# A helical minibinder on a bacterial carrier domain

The starting design is a 70-residue, three-helix minibinder set against a carrier domain-containing protein from bacteria.

Target sequence: MNRNEIVRGVCECVAGVVDTDPSNVQEGDRILEDLGADSLDLLDLVFQLEQRFKIKISPRDIERRAQKELGGIPLEVEGVYTPEAIEQLRRAMPEVPHEELSEGLRSADLPRSFRVATFVRLVTRLMEEQYG

Starting design: ERERREAELEFERKAARLLRRFKSITDDPEYYEYVAPLLKAIVRDHNHHDDNDDTRIFYRFFYYLLLLLR

Predicted complex (target, then binder):
Amino acid sequence: MNRNEIVRGVCECVAGVVDTDPSNVQEGDRILEDLGADSLDLLDLVFQLEQRFKIKISPRDIERRAQKELGGIPLEVEGVYTPEAIEQLRRAMPEVPHEELSEGLRSADLPRSFRVATFVRLVTRLMEEQYG
Amino acid sequence: ERERREAELEFERKAARLLRRFKSITDDPEYYEYVAPLLKAIVRDHNHHDDNDDTRIFYRFFYYLLLLLR
Repeated sequence: MNRNEIVRGVCECVAGVVDTDPSNVQEGDRILEDLGADSLDLLDLVFQLEQRFKIKISPRDIERRAQKELGGIPLEVEGVYTPEAIEQLRRAMPEVPHEELSEGLRSADLPRSFRVATFVRLVTRLMEEQYG
Repeated sequence: ERERREAELEFERKAARLLRRFKSITDDPEYYEYVAPLLKAIVRDHNHHDDNDDTRIFYRFFYYLLLLLR
């Protein structure tokens, strides 16, 4: 599956979750701020992407892999990301301006920075990992 | 006040519909064990009812998911 096919499929899933036409969904759109999604829509989107692309997004496996890497290092203190966590977020989301991922970012506000492109990259990564 | 309560109920109904859809598609214990607590965390956060570890499970899940992208 090429990049254009992944982008189209992700946009269709996003459009379905927020109840709009796929033509209204662009890779640069913020899922919450621009398209009006809520937290339930984000979780629904993960599920829809699993079904559409036939990928496995295993919460247990994802948690296990993260814990092995982090070794008990805390991600946040009183709801605010540590400098180390911010650095990891910046690496993970090159599509997000660094000003949105800077000192003082609260974990509750992280999803406001998610773009459609963020999920295009997630699907691409998982398909390469699982079908490669 | 009345509008706020109606919005909270609508959000809870939306969460309930999502959970039913999940259950209709899979009986995988992993999804049940992880998704139901995430749904509870989302509803509690939305209603500003409780700011505890349960509400942070949702944000932590997405952080861990993003680590795949580095």

The binder's first helix lies along the target helix running from Ser39 to Gln51, with salt bridges to Asp38, Asp41 and Asp44. Its second helix touches target Leu43, Pro59 and Arg60. Its third, rich in aromatics and leucines, sits in a largely hydrophobic groove lined by target Ile62, Leu89, Phe114 and Leu122.

All structures and outcomes here come from computational prediction, not from an assay. Each mutant is built on, and compared with, the best design so far, which I call the reference. Mutations always refer to the binder.

## The first helix and the hydrophobic groove

We begin with Ala15→Asp and Leu18→Phe, where the alanine rests on target Leu40 and the leucine on target Asp44. The double substitution is predicted to reduce affinity, so the reference stays. Phe18 spreads over target Leu40, Leu43, Asp44 and Phe47, but Asp15 hardly reaches Leu40. A carboxylate beside a leucine and near several target aspartates could be the cost, though the mutations are not tested separately.

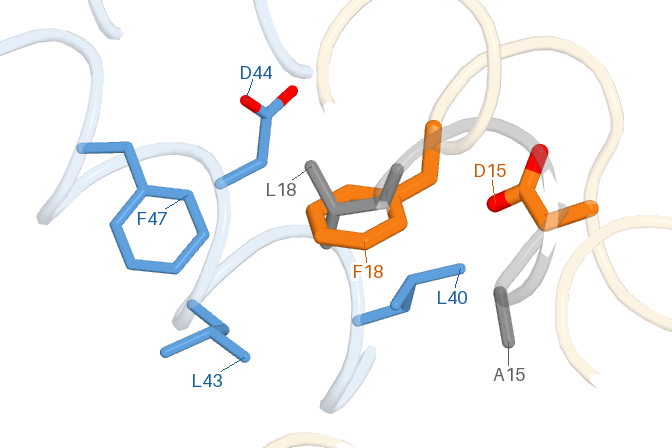
Leu18→Phe and Ala15→Asp by target Leu40, Leu43, Asp44 and Phe47, with old side chains gray, new ones orange and target residues blue. Each close-up shows one of several predicted models, with close polar atoms joined by dashes; the text follows the consensus of the predictions, so the two can differ.

Phe62→Met replaces a ring lying against target Leu42, Val46, Phe114 and Phe119. With methionine present, predicted binding appears enhanced, and this mutant becomes the reference. Met62 keeps only target Phe114, while binder Tyr34 gains a hydrogen bond to target Arg60 and binder Phe61 reaches target Ile62. A flexible side chain may let the helix settle more comfortably.

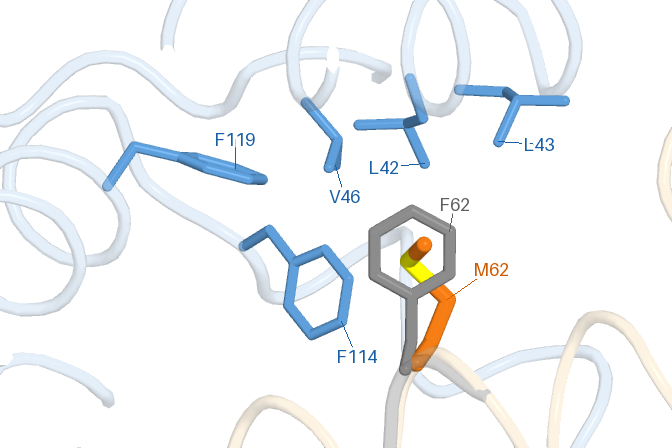
Phe62→Met with target Leu42, Val46, Phe114 and Phe119.

Next come Tyr59→Leu and Leu65→Trp. The tyrosine covers target Ser107, Ala108 and Pro111, and the leucine meets target Val46, Ile62 and Leu122. The computed effect on binding is severely detrimental, and both are dropped. This mutant cannot be placed reliably, so its contacts are unknown. Tryptophan may be too large for the groove, or the tyrosine may be missed.

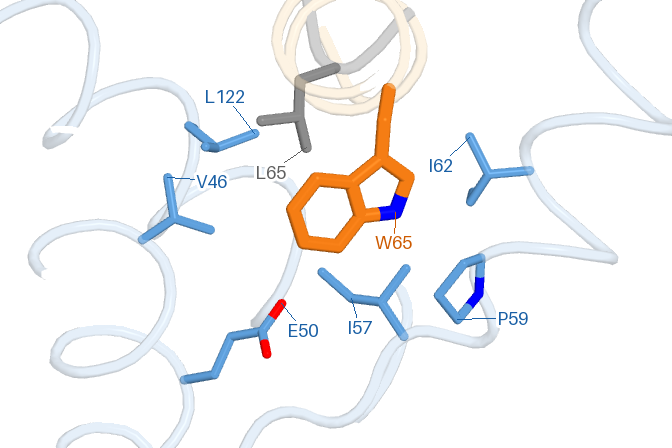
Leu65→Trp with target Val46, Ile62 and Leu122.

## The second helix and its neighbors

Tyr34→Val and Phe58→Leu remove two rings. Tyr34 lies on target Pro59 and Arg60, hydrogen bonding to the latter, and Phe58 on target Ser39 and Leu42. Modelling suggests much poorer binding, so the reference stands. Val34 retains only Pro59, Leu58 just grazes Ser39, and binder Leu38 and Ile42 leave target Leu43. New polar contacts nearby apparently cannot make up for the lost packing.

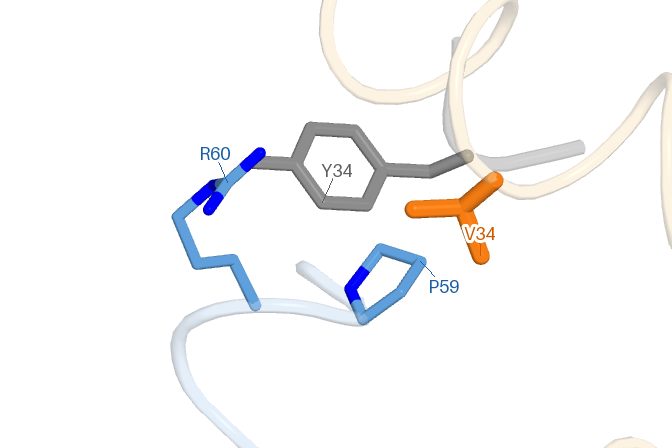
Tyr34→Val with target Pro59 and Arg60.

The next mutant combines Tyr31→Asp, Leu39→Ile, Tyr63→Phe and Leu69→Ala. In the reference, Tyr31 touches target Phe47 and Leu39 target Leu43. Tyr63 sits among target Leu75, Tyr81, Ala85 and Leu89, hydrogen bonding to the Ala85 backbone, while Leu69 contacts target Ala92, Arg121, Leu122 and Arg125.

These substitutions are predicted to enhance affinity, and all four enter the reference. Asp31 hydrogen bonds to target Ser58 and the Arg60 backbone. Ile39 and Phe63 keep their packing partners, the latter without the hydrogen bond, and Ala69 retains Arg121 and Leu122. Aspartate suits the start of a helix, where backbone amides are exposed, but no single mutation can be credited.

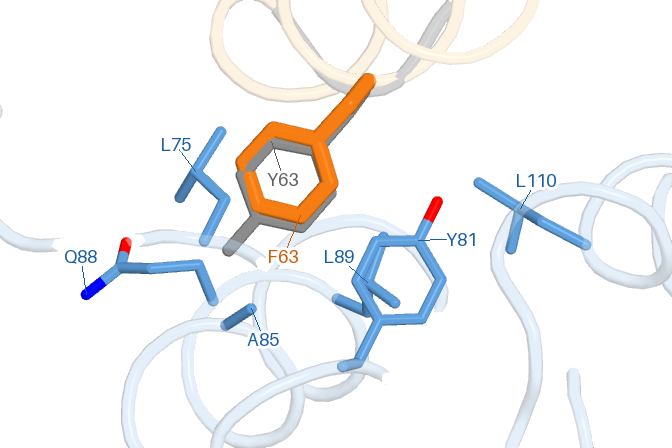
Tyr63→Phe with target Leu75, Tyr81, Ala85 and Leu89.

## The rim around target Gln51

Ile25→Gln changes a first-helix residue that leans on target Gln51. In its presence, modelled binding appears greatly diminished, and isoleucine stays. Gln25 still touches Gln51, although binder Leu18 loses target Phe47. This edge may prefer a nonpolar side chain, but the contacts do not explain so large a drop.

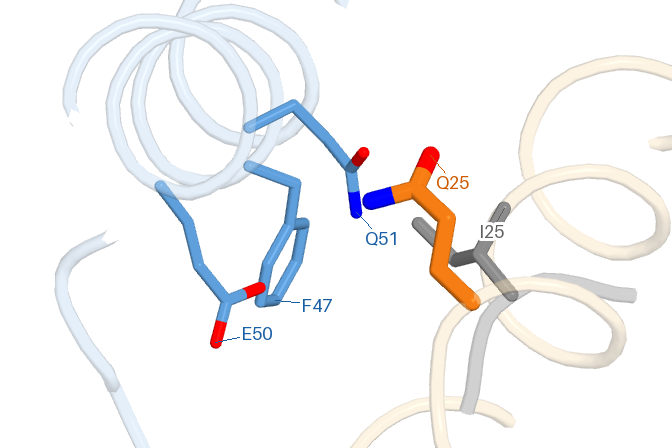
Ile25→Gln with target Phe47, Glu50 and Gln51.

## Along the third helix

Arg56→Tyr, Phe61→His, Leu65→Val and Arg70→Thr arrive together. Arg56 touches target Gly79, Phe61 target Pro59 and Ile62, and Leu65 target Val46 and Leu122. Arg70 forms a salt bridge with target Glu69 and hydrogen bonds to target Gln88 and Arg125, the latter through the backbone.

The predicted effect is strongly detrimental, and none is kept. His61 has no stable partner, Val65 reaches only target Ile62, and Tyr56 and Thr70 merely brush the target. Losing hydrophobic bulk in the groove is a plausible cause, though not an isolated one.

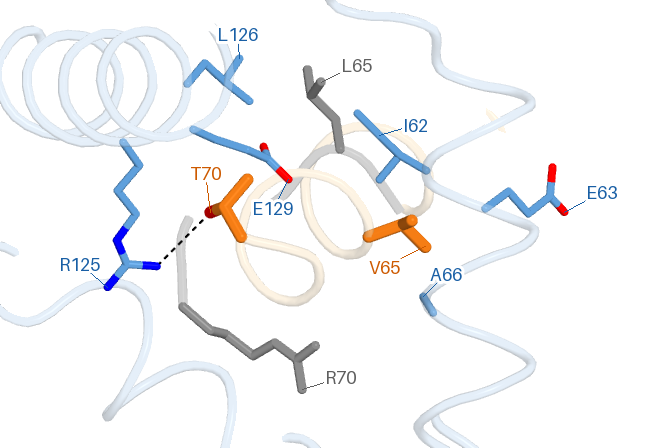
Arg70→Thr and Leu65→Val, with the old binder laid onto the new pose, by target Ile62, Ala66, Arg125 and Leu126.

Phe58→Tyr and Leu66→Phe alter residues that rest, respectively, on target Ser39 and Leu42 and on target Met93 and Phe114. The calculation suggests poorer binding, leaving the reference unchanged. Tyr58 hydrogen bonds to the Ser39 backbone but gives up Leu42. Phe66 keeps Phe114 and trades Met93 for target Thr118, Phe119 and Leu122. Either change could disturb the fit.

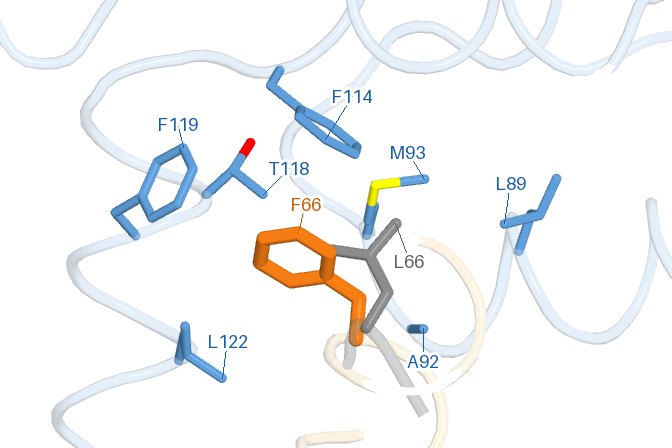
Leu66→Phe with target Met93, Phe114, Thr118, Phe119 and Leu122.

Leu67→Val shortens a side chain lying against target Ala66, Leu70 and Gln88. The substitution is predicted to reduce affinity sharply and is discarded. Val67 holds only Gln88. Valine probably cannot reach the nonpolar patch, and its β-branching is also less suited to a helix.

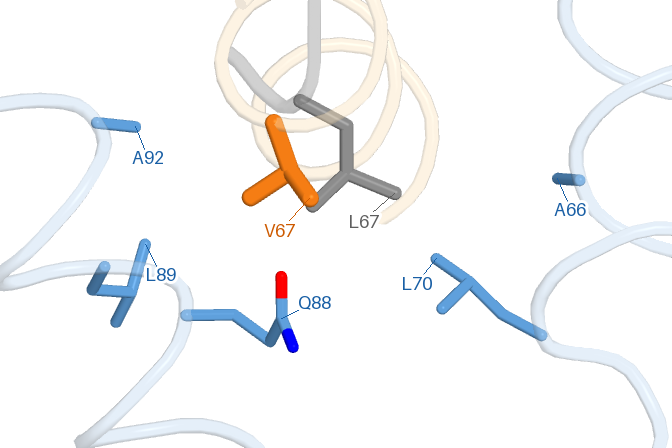
Leu67→Val with target Ala66, Leu70 and Gln88.

Leu66→Phe now comes alone, again replacing the leucine on target Met93 and Phe114. In its presence, computed binding appears diminished, so leucine stays. The ring again leaves Met93 for target Thr118, Phe119 and Leu122, and binder Asp31 loses its hydrogen bond to the target Arg60 backbone. The broader packing seems to buy nothing.

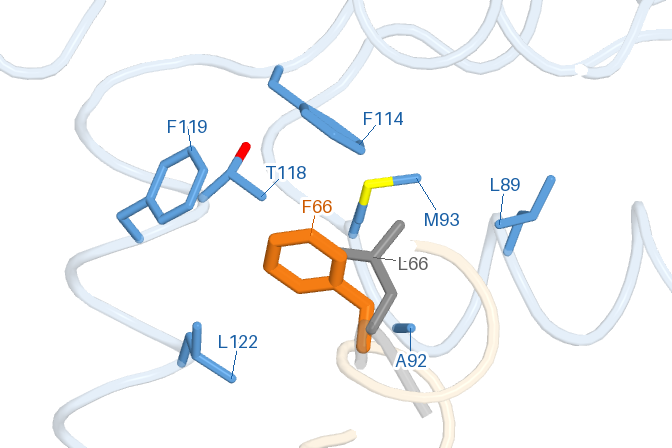
Leu66→Phe with target Met93, Phe114, Phe119 and Leu122.

Another mutant carries Lys14→Arg, Arg60→Lys, Leu66→Ile and Arg70→Pro. Lys14 pairs with target Asp38 and Asp41, binder Arg60 with target Glu76, and Arg70 with target Glu69, while Leu66 has its usual partners. The modelled effect is detrimental, and the set is dropped. Arg14 and Ile66 preserve their contacts, but Lys60 loses its salt bridge, and Pro70 loses both Glu69 and the hydrogen bond to target Gln88. Those polar losses may contribute.

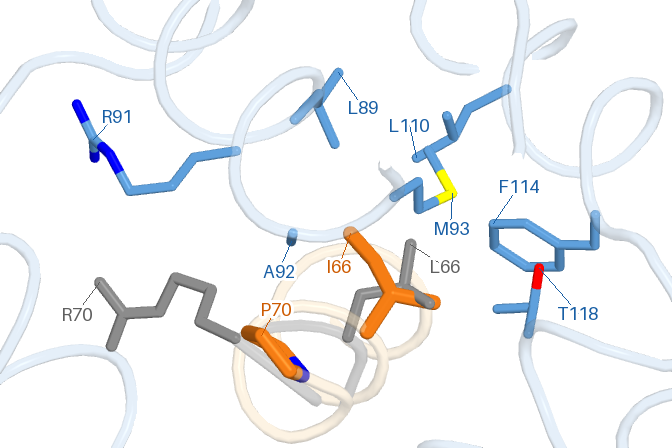
Arg70→Pro and Leu66→Ile with target Arg91, Ala92, Met93 and Phe114.

With Phe22→Tyr and Leu68→Val, the old ring sits on target Phe47 and the old leucine on target Ile62, Leu122 and Leu126. Modelling suggests better binding, and the pair joins the reference. Tyr22 stays on Phe47, while Val68 keeps Ile62 and now meets target Arg65 and Ala66. Binder Met62 also gains target Phe119. The smaller residue may seat the helix better, though the tyrosine could share the credit.

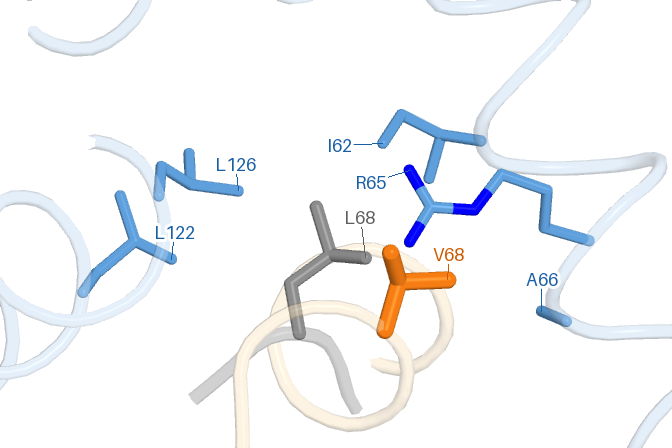
Leu68→Val with target Ile62, Arg65, Ala66, Leu122 and Leu126.

Asp27→Gly, Tyr34→Met, Tyr64→Leu and Leu67→Val follow. Asp27 only skims target Lys56, and Tyr34 covers target Pro59, Arg60 and Glu63. Tyr64 touches target Glu63, Ala66 and Leu75, and Leu67 target Ala66, Glu69, Leu70 and Gln88.

The substitutions are predicted to reduce affinity, and the reference holds. Gly27 makes no lasting contact, Met34 loses Glu63, Leu64 keeps Ala66 but shifts toward target Ile62, and Val67 again retains only Gln88. Valine is a suspect, given its result alone, but the others may matter too.

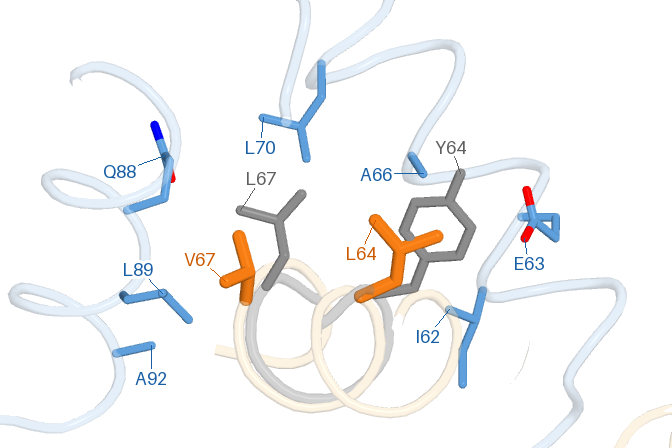
Tyr64→Leu and Leu67→Val with target Ile62, Glu63, Ala66, Leu70 and Gln88.

Leu66→Phe and Leu67→Val are then paired, replacing the leucine on target Met93 and Phe114 and its neighbor on target Ala66, Glu69, Leu70 and Gln88. With both present, predicted binding appears diminished, and neither is kept. Phe66 makes its familiar shift and adds a backbone hydrogen bond to target Arg125. That apparently does not offset Val67 retreating to Gln88 alone.

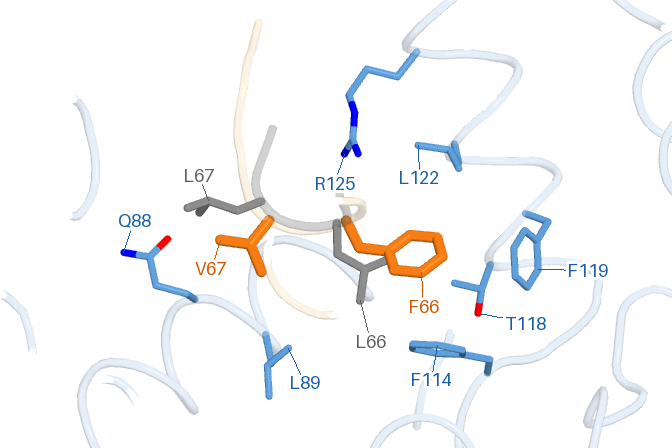
Leu66→Phe and Leu67→Val with target Gln88, Phe114, Leu122 and Arg125.

## The C-terminus and the nonpolar contacts

Arg70→Gln replaces the terminal residue, which pairs with target Glu69 and hydrogen bonds to target Gln88 but also lies near the positive target Arg91. The computed effect on binding is neutral, and arginine remains. Gln70 keeps the Gln88 bond and rests on target Arg91 and Ala92. Losing the salt bridge may be balanced by relief of charge repulsion.

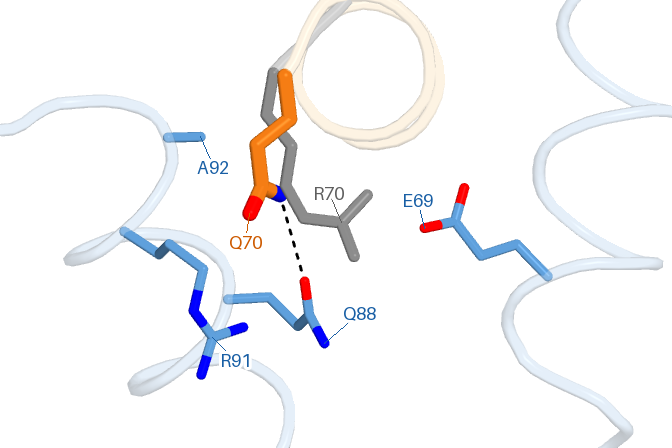
Arg70→Gln with target Glu69, Gln88, Arg91 and Ala92.

Next are Ala15→Gln, Leu18→Val, Ile42→His and Arg70→Ile. Ala15 touches target Leu40, Leu18 target Leu40, Leu43, Asp44 and Phe47, and Ile42 target Ser39, Leu40 and Leu43. Arg70 has the partners just described.

The calculation suggests far poorer binding, and all are dropped. Gln15 stays on Leu40, His42 hydrogen bonds to Ser39, and Ile70 loses the polar contacts. Val18, His42 and binder Ile39 all let go of target Leu43, so uncovering that leucine may be much of the cost.

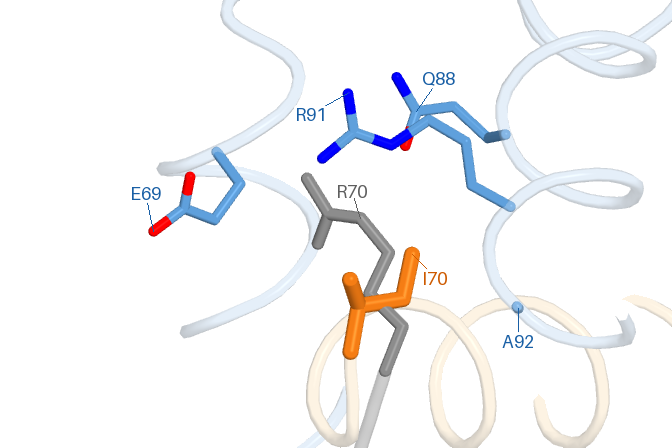
Arg70→Ile with target Glu69, Gln88, Arg91 and Ala92.

Leu66→Phe returns alone, now in the reference carrying Tyr22 and Val68, where the leucine still touches target Met93 and Phe114. The substitution is predicted to be neutral for affinity and is not adopted. Phe66 again lies on target Phe114, Thr118, Phe119 and Leu122. Its cost seems to depend on the background, for reasons the contacts leave unclear.

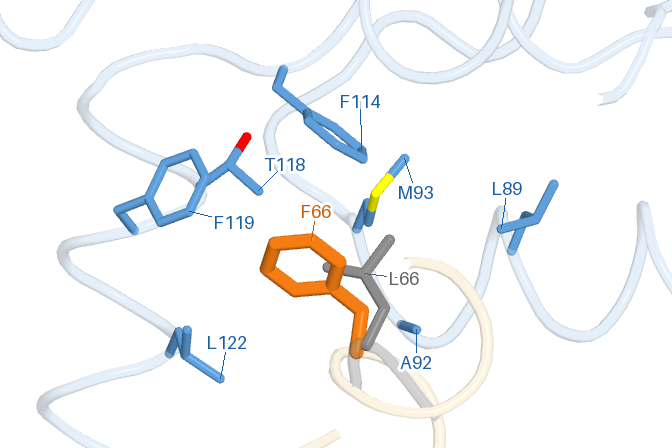
Leu66→Phe with target Phe114, Thr118, Phe119 and Leu122.

Ile42→Leu swaps isomers at a position touching target Ser39, Leu40 and Leu43. With leucine present, modelled binding appears diminished, so isoleucine stays. Leu42 on the binder keeps Ser39 and Leu40 but loses Leu43, as histidine did. Isoleucine's shape seems to matter beyond its hydrophobicity.

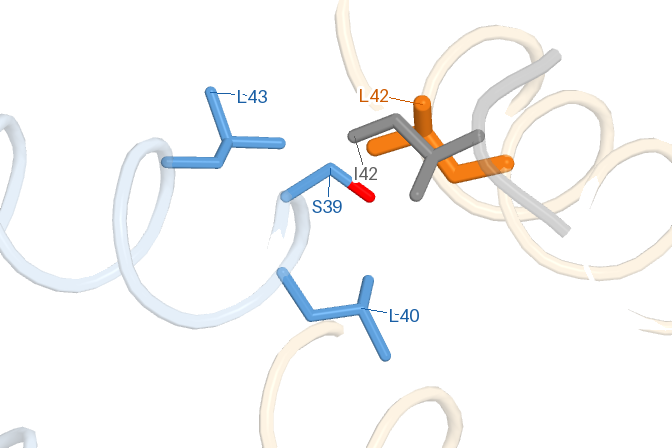
Ile42→Leu with target Ser39, Leu40 and Leu43.

## The interface as a whole

The best design carries Phe22→Tyr, Tyr31→Asp, Leu39→Ile, Phe62→Met, Tyr63→Phe, Leu68→Val and Leu69→Ala. It is predicted to bind far better than the starting design, with a confidently modelled interface.

Final design: ERERREAELEFERKAARLLRRYKSITDDPEDYEYVAPLIKAIVRDHNHHDDNDDTRIFYRFMFYLLLVAR

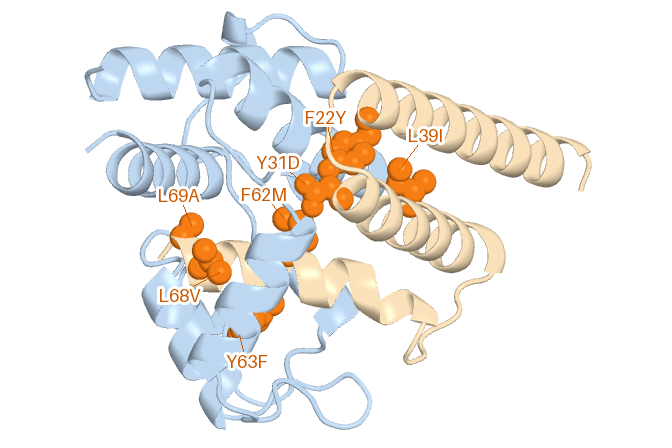
The whole final complex, target pale blue and binder pale orange, with side chains that differ from the start as orange spheres.

The predictions favor a hydrophobic third helix sized to the target's groove. The clearest evidence is for methionine over phenylalanine at binder position 62, against target Phe114, and leucine over valine at 67, reaching target Ala66 and Leu70. Leucine suffices at 66, where phenylalanine is neutral at best. Combined mutants give weaker support for aromatics at 58, 59, 61, 63 and 64, leucine at 65, and small residues at 68 and 69.

Outside the groove, the predictions favor binder Ile25 beside target Gln51 and nonpolar cover over target Leu40 and Leu43, notably from Ile42. The best design also places binder Asp31 and Tyr34 around target Pro59, and binder Lys14 and Arg21 against the target's aspartates, though these are not tested singly. Position 70 accepts arginine or glutamine, both hydrogen bonding to target Gln88.

The changes to avoid, on these predictions, are shortening binder Leu67, putting glutamine at 25, uncovering target Leu43, and adding bulk to the groove simply because it touches more of the target.